Mutating a nanobody against a Clostridium DUF3892 domain-containing protein

The starting design was a nanobody (VHH) that sat with its CDR2 and CDR3 loops against the strands of a DUF3892 domain-containing protein from Clostridium. All structures here were computed, and every verdict on binding came from a prediction about the interface, with nothing measured.

Target sequence: MQFAFRSSHIIQDTIKNNNNDVIAYKLENGDIIMKEEAVSMASQGLIRGVTIESDSEGNEHLKNIEDPNSMS

Starting nanobody: EVQLLESGGGLVQAGDSLRLSCAASGRTFSIKATGWFRQAPGKEREFVAAILLRNGFTYYADSVKGRFTISRDNAKNTVYLQMNSLKPEDTAIYYCAAILRSPLSMSPNPRGYDYWGQGTQVTVSS

Modelled complex:
Amino acid sequence: MQFAFRSSHIIQDTIKNNNNDVIAYKLENGDIIMKEEAVSMASQGLIRGVTIESDSEGNEHLKNIEDPNSMS
Amino acid sequence: EVQLLESGGGLVQAGDSLRLSCAASGRTFSIKATGWFRQAPGKEREFVAAILLRNGFTYYADSVKGRFTISRDNAKNTVYLQMNSLKPEDTAIYYCAAILRSPLSMSPNPRGYDYWGQGTQVTVSS
């Protein structure tokens, strides 16, 4: 019997507009995901090594967890 | 069901320009993204460019950035690939392909595409 789980993804790169705002993410498999979809995927646990952050206006984005020992 | 038909291929000389069209028919409202791929003899099919039809976001392979432009005309259900400064290494069969599943993502992997055109030959002589 074989169990298959959907693998978590890793953010390989970010894609920014001319104002240096992040608009999309490149996944480890090469897929390009718009920021709002990436946040949705992260909320479902489908992206490793990130947290979802909200600014004071409620806009959501991803933040890398670069050093787990420094997170408290 | 979706059908895709490429057109605009041909024989040109290095430095020339050429515009490919990808005309969609059938359930075209279901198409979320369109990509262009190419395949040269003896090589694997490689990603060229893609566009999300909802918001117009574009993404290009490094080998074509600055020379090729993907665009859309949603009213005509057509996506274009403008190819400028063509080189002999651009010689290939060019395929368009469609993603129907997600309006907010695209893939450089051929396996991410649900429907494919039959291809159009582009030959660039030196």
């Amino acid at each position: 019997m074989q169990f298959a789980f959907r693998s978590s993804h890793i953010i390989q790169d970010t894609i920014k507009n001319n104002n240096n705002d992040v608009i999309a993410y490149k996944l480890e498999n090469g897929d390009i995901i718009m920021k709002e979809e990436a946040v949705s995927m992260a909320s479902q646990g489908l992206i490793r090594g990130v947290t979802i952050e909200s600014d004071s206006e409620g806009n959501e984005h991803l933040k890398n967890i670069e050093d787990p020992n420094s997170m408290s | 069901e979706v059908q895709l038909l490429e057109s605009g291929g041909g024989l040109v000389q290095a430095g020339d320009s050429l515009r490919l069209s990808c005309a969609a028919s059938g359930r075209t409202f279901s198409i979320k993204a369109t990509g262009w791929f190419r395949q040269a003899p003896g090589k694997e099919r490689e990603f060229v460019a893609a566009i999300l039809l909802r918001n117009g976001f574009t993404y290009y392979a490094d080998s074509v950035k600055g020379r090729f432009t993907i665009s859309r005309d949603n009213a005509k259900n057509t996506v274009y690939l403008q190819m400028n400064s063509l080189k002999p290494e651009d010689t290939a069969i060019y395929y368009c392909a469609a993603i129907l599943r997600s309006p907010l993502s695209m893939s450089p992997n051929p396996r991410g595409y649900d429907y494919w055109g039959q291809g159009t030959q582009v030959t660039v002589s030196s």

Residues are numbered sequentially along each chain, without an antibody scheme. In the binder's CDR2, F57 lay on a hydrophobic patch formed by target I15, I23, A24, I32 and M34, flanked by binder L52 and Y59. CDR3 ran along target residues 30 to 34, with backbone hydrogen bonds from binder L104 to target M34 and from binder M106 to target I32. This design was the first reference, meaning the best so far, on which each trial was built and against which it was judged. All mutations were in the binder.

1. Y59→V, in CDR2, ranked worse. The tyrosine had rested on target I15 and I32, and the variant could not be placed reliably. Valine is hydrophobic too, but was probably too short to cover those isoleucines.

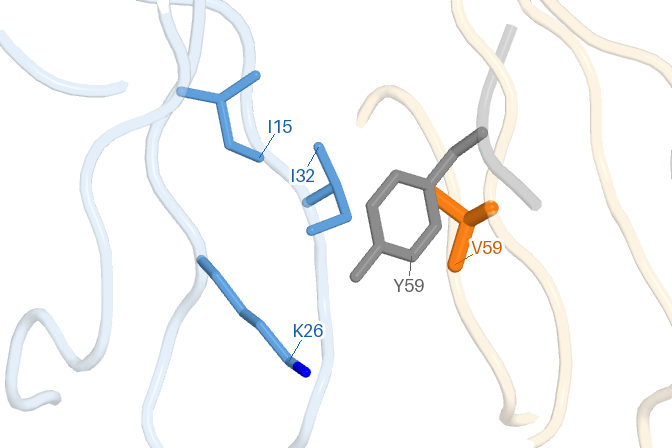
Y59→V near target I15, K26 and I32, with the old side chain gray, the new one orange and target residues blue. The close-ups each come from a single predicted structure, whose polar contacts are dashed; only those that persist from model to model count as bonds in the text.

2. T34→V in CDR1, R54→S in CDR2 and M106→F in CDR3 together left the ranking about the same. Binder position 34 had no lasting target contact in either form, and R54 had only grazed target E36. F106 kept the methionine's backbone hydrogen bond and packing with target I32, which suggested room for a ring there. The reference was unchanged.

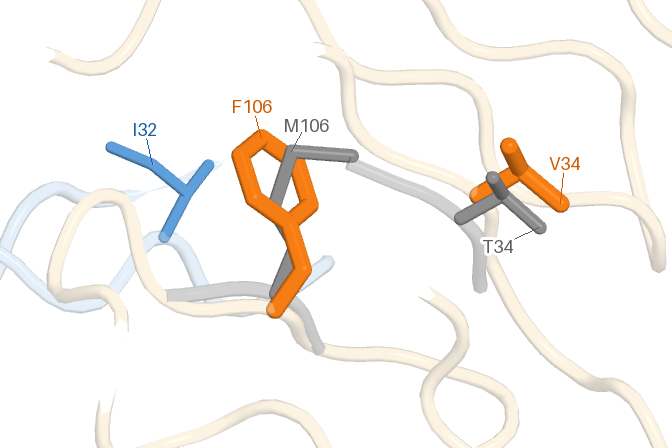
M106→F and T34→V, shown with target I32.

3. F29→S in CDR1, with F57→L and M106→F, was predicted to destabilize the complex greatly. No dependable binding mode emerged. Binder F29 had made no stable target contact, whereas F57 had touched five residues, so losing the latter ring was a likely cause, though the trial did not separate the three.

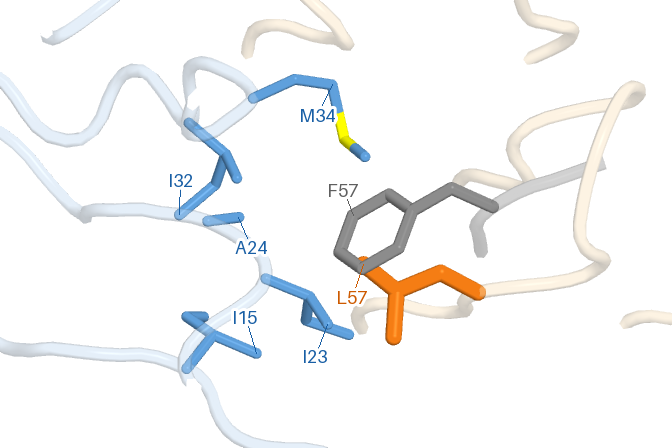
F57→L among target I15, I23, A24, I32 and M34.

4. L52→V, in CDR2, was predicted to be tolerated, with no real gain, and was not kept. The smaller side chain still reached target M34. CDR3 contacts shifted, however: binder L104 lost its hold on target M34 and E37 and met D31, while binder S105 took up packing and a hydrogen bond with M34. These exchanges apparently balanced out.

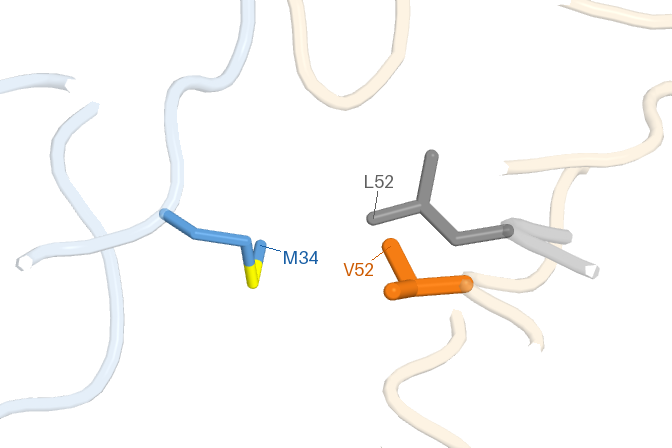
L52→V beside target M34.

5. With M106→R, the nanobody was predicted to bind far more weakly. The methionine had lain against target I32 while its backbone bonded to the same residue, and the arginine variant found no convincing fit. A charged group is costly to bury against an isoleucine, which may have unsettled the backbone pairing too.

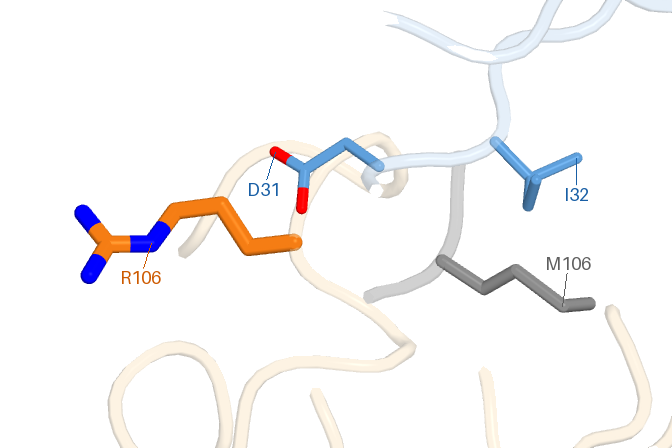
M106→R laid onto the reference pose, near target D31 and I32.

6. F57→L alone ranked worse. Its position on the target was uncertain, so new contacts could not be read. Leucine preserves hydrophobicity but lacks the broad, flat ring that had spanned the patch from target I15 to M34. This mutation could therefore account for part of the larger loss in trial 3.

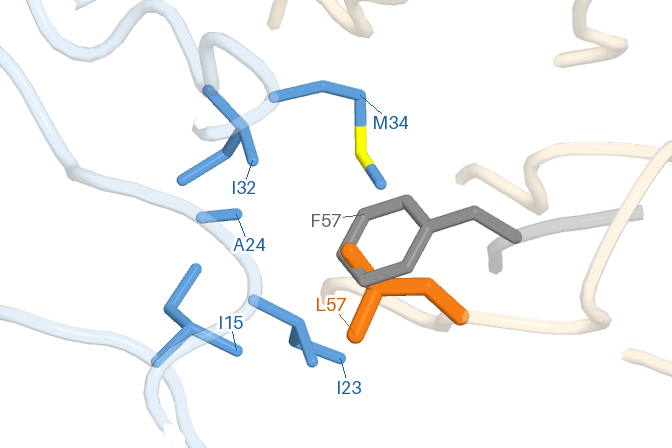
F57→L facing target I15, I23, A24, I32 and M34.

7. The combination of F57→M, S105→P and M106→S was predicted to be severely damaging. The original residues had covered the hydrophobic patch, target I33 and target I32, respectively, and no trustworthy pose remained. Lost nonpolar surface and a proline constraining the CDR3 backbone were both plausible causes.

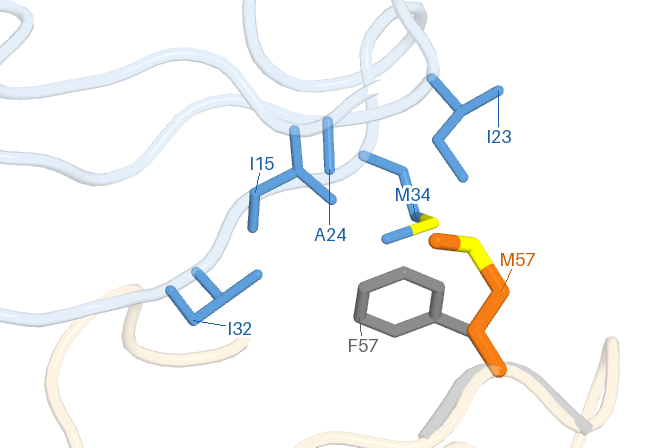
F57→M superimposed on the reference pose, with target I15, I23, A24, I32 and M34.

8. S105→V, in CDR3, ranked level with the reference and was not carried forward. Valine leaned on target I33 just as serine had. The hydroxyl thus seemed dispensable, and a more hydrophobic side chain brought no evident benefit.

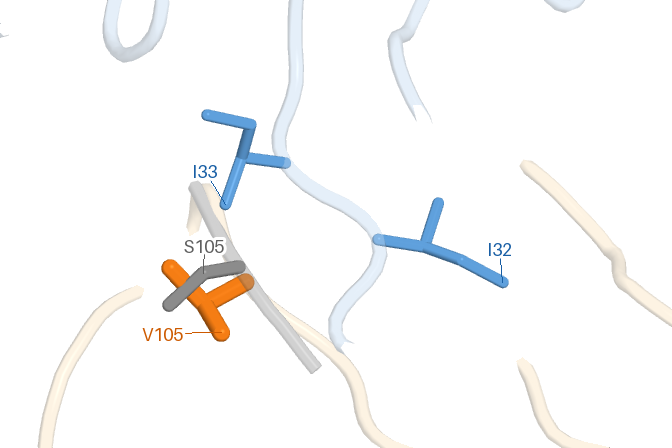
S105→V next to target I32 and I33.

9. F57→S ranked far worse. A small polar side chain replaced the ring that had covered five nonpolar target residues, and the nanobody no longer settled into a clear position. The penalty exceeded that for leucine, consistent with both size and hydrophobicity mattering here.

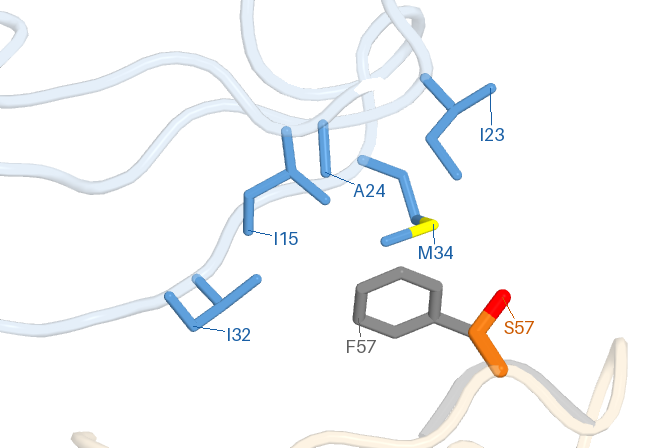
F57→S placed on the reference pose, by target I15, I23, A24, I32 and M34.

10. Together, F57→S, S105→G and P108→V were predicted to destabilize the complex. The replaced residues had touched the hydrophobic patch, target I33 and target G30, and the new arrangement was unresolved. The loss was milder than with F57→S alone, hinting that one or both CDR3 mutations compensated in part.

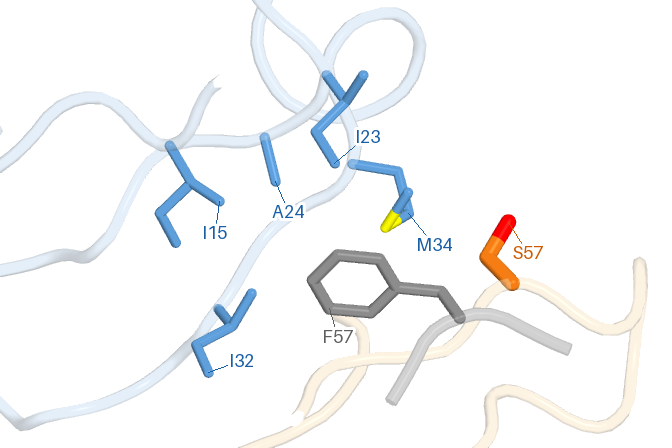
F57→S with target I15, I23, A24, I32 and M34.

11. A variant carrying N55→V and F57→Y in CDR2 and S107→K in CDR3 was predicted to bind much more weakly. Binder N55 had only brushed target M34, while S107 had hydrogen-bonded to target D31. Lysine might in principle pair with that aspartate, but there was no reliable pose to show it. A tyrosine hydroxyl may also have suited the nonpolar patch poorly, although no mutation was isolated.

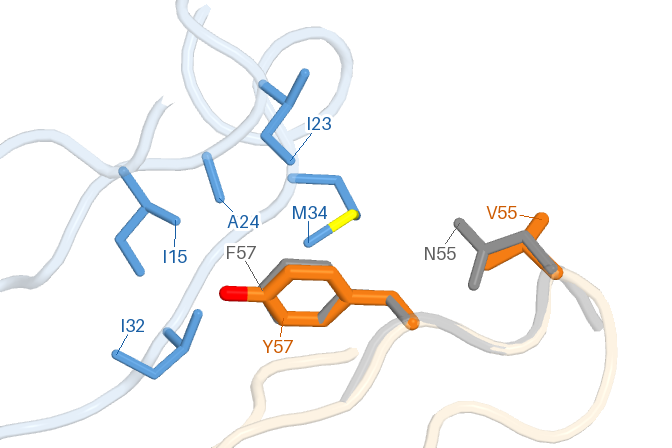
F57→Y and N55→V overlaid on the reference pose, near target I15, I23, A24, I32 and M34.

12. P103→E, M106→F and P108→V, all in CDR3, ranked far better, and this variant became the reference. E103, like the proline, made no persistent target contact, and F106 preserved the interactions with target I32. V108 still touched target G30, but added a backbone hydrogen bond to it and packing against I32. Proline has no backbone NH to donate, so replacing it plausibly extended the pairing along the target. Still, the gain belonged to the three mutations as a set.

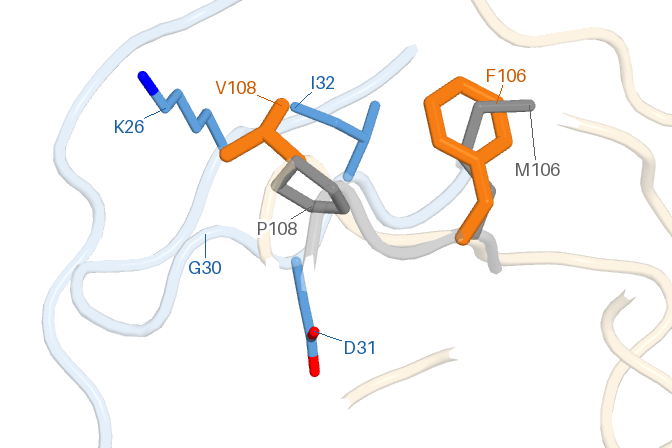
M106→F and P108→V alongside target K26, G30, D31 and I32.

13. Y59→V, L104→V and F106→N were predicted to be highly damaging to the new reference. Binder L104 had contacted target M34, E36 and E37, and both aromatic residues had pressed on target I32. The variant had no well-defined placement. Y59→V had already hurt alone, and a polar asparagine probably uncovered I32 further.

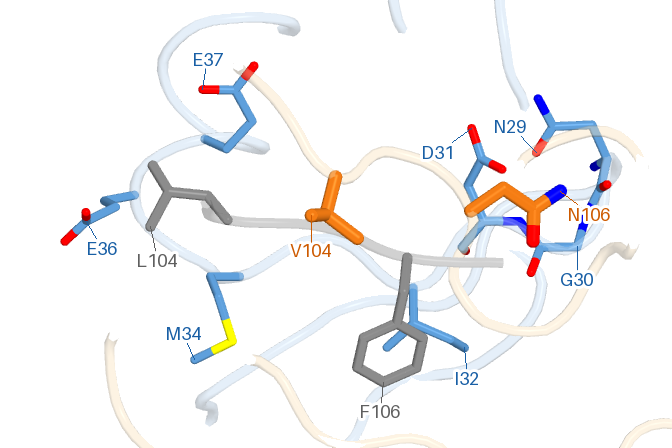
L104→V and F106→N laid onto the reference pose, with target residues including I32, M34, E36 and E37.

14. The Y59→M variant was predicted to bind more weakly. Methionine still reached target I15 and I32, and binder N109 gained a hydrogen bond to the backbone of target N29, but binder F57 lost contact with target A24 and I32. The tyrosine may therefore have helped seat the neighboring ring, a job that neither methionine nor valine seemed able to do.

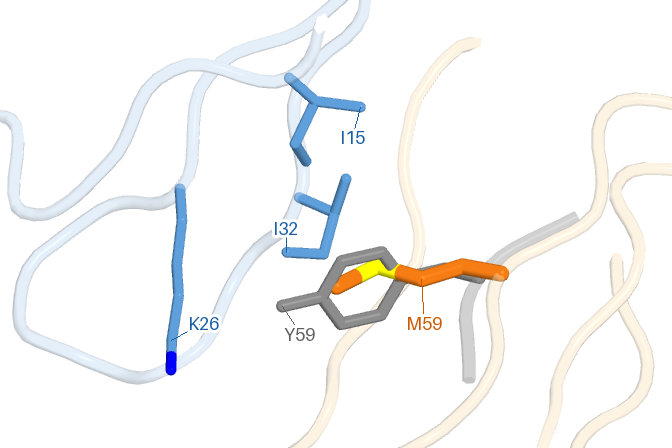
Y59→M near target I15, K26 and I32.

15. L52→F ranked far worse. Phenylalanine lay against target M34 as leucine had, so the contacts did not explain the drop. Since valine had been tolerated earlier, one possibility was that a bulky ring crowded the binder's own loops.

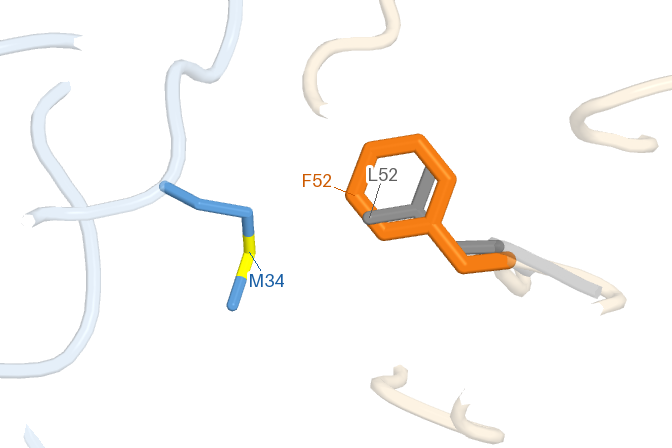
L52→F beside target M34.

16. I99→G, in CDR3, was predicted to stabilize the complex and was carried forward into the reference. Neither residue had a sustained contact with the target. Farther along the loop, binder N109 gained a hydrogen bond to the backbone of target N29, and binder S107 lost its bond to target D31. The benefit was presumably indirect, with glycine's flexibility letting CDR3 lie differently.

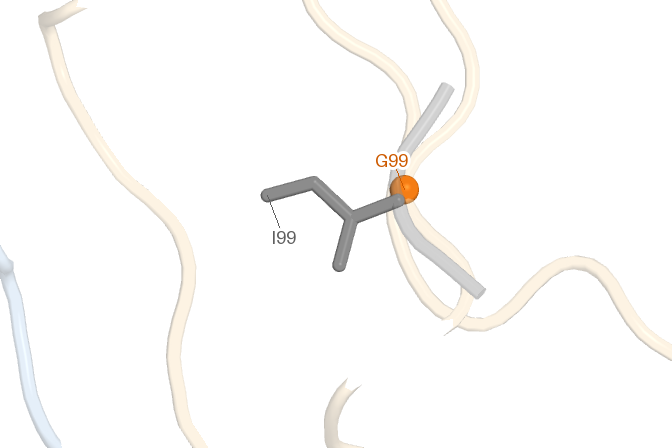
I99→G, with no target residue close enough to be drawn.

17. Introducing F57→M, L104→W and F106→K was predicted to destabilize the complex severely. No credible pose was found. The variant gave up the ring on the hydrophobic patch, added bulk where leucine had met target M34 and E37, and put a charge at the position facing target I32. That last change echoed M106→R, but any of the three could have contributed.

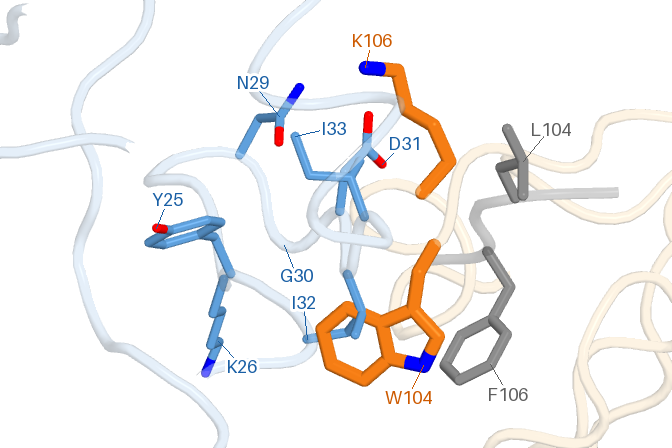
L104→W and F106→K superimposed on the reference pose, with target residues including K26, D31, I32 and I33.

18. L52→V, F57→P and Y59→V, all in CDR2, ranked far worse. These positions had supplied the loop's packing on target I15, I23, A24, I32 and M34, and shrinking all three left the binding mode undefined. Given the earlier single mutations, losing the two rings was the likelier cause, perhaps compounded by proline distorting the backbone.

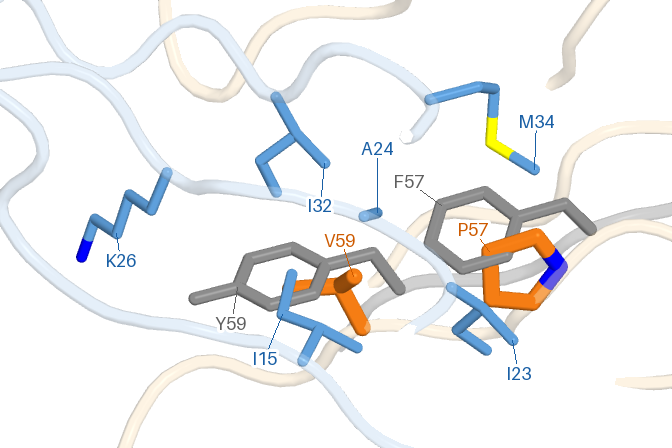
F57→P and Y59→V by target I15, I23, A24, K26, I32 and M34.

19. V108→T was predicted to be neutral, so the reference stood. Threonine kept the backbone bond to target G30 and the packing on I32, and traded packing on G30 for another hydrogen bond to its backbone. Binder S107 regained target D31 as binder N109 released target N29. An available backbone NH and a small branched side chain, common to both residues, appeared sufficient.

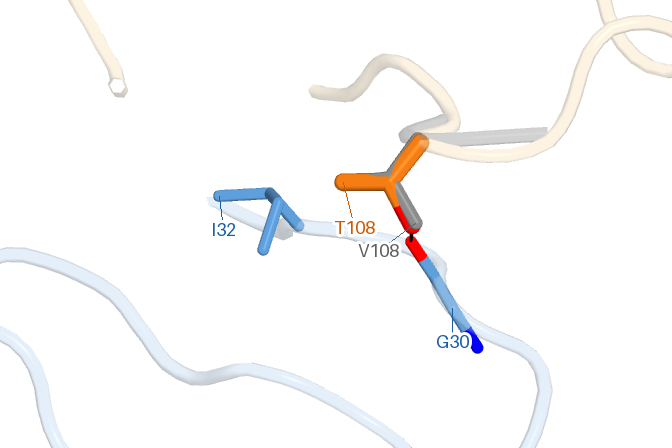
V108→T next to target G30 and I32.

The best design overall came from trial 16. It carried I99→G, P103→E, M106→F and P108→V, ranked far better than the start and had a confidently predicted interface.

Final nanobody: EVQLLESGGGLVQAGDSLRLSCAASGRTFSIKATGWFRQAPGKEREFVAAILLRNGFTYYADSVKGRFTISRDNAKNTVYLQMNSLKPEDTAIYYCAAGLRSELSFSVNPRGYDYWGQGTQVTVSS

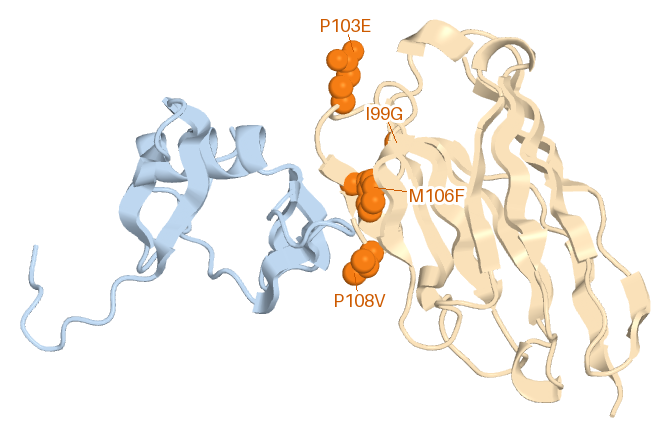
The whole final complex, with the target pale blue, the binder pale orange and side chains that differ from the start as orange spheres.

For this target, the predictions favored aromatic cover of the hydrophobic patch together with backbone pairing along target G30, I32 and M34. In the binder's CDR2, that meant phenylalanine at 57, tyrosine at 59 and a modest aliphatic residue, leucine or valine, at 52. Every variant that replaced F57 or Y59 ranked lower.

In CDR3, the favored design paired through binder positions 104, 106 and 108. Leucine remained at 104, though it was never varied alone. Position 106 suited a sizable hydrophobic residue, methionine or phenylalanine, while 108 suited valine or threonine, and 105 accepted serine or valine. Glycine at 99 helped without a steady contact of its own, and the separate value of E103 was unknown.

The predictions argued against smaller side chains at binder 57 and 59, a bulky ring at 52 and a positive charge at 106. Small polar residues at 106 also looked unfavorable, although they appeared only alongside other mutations.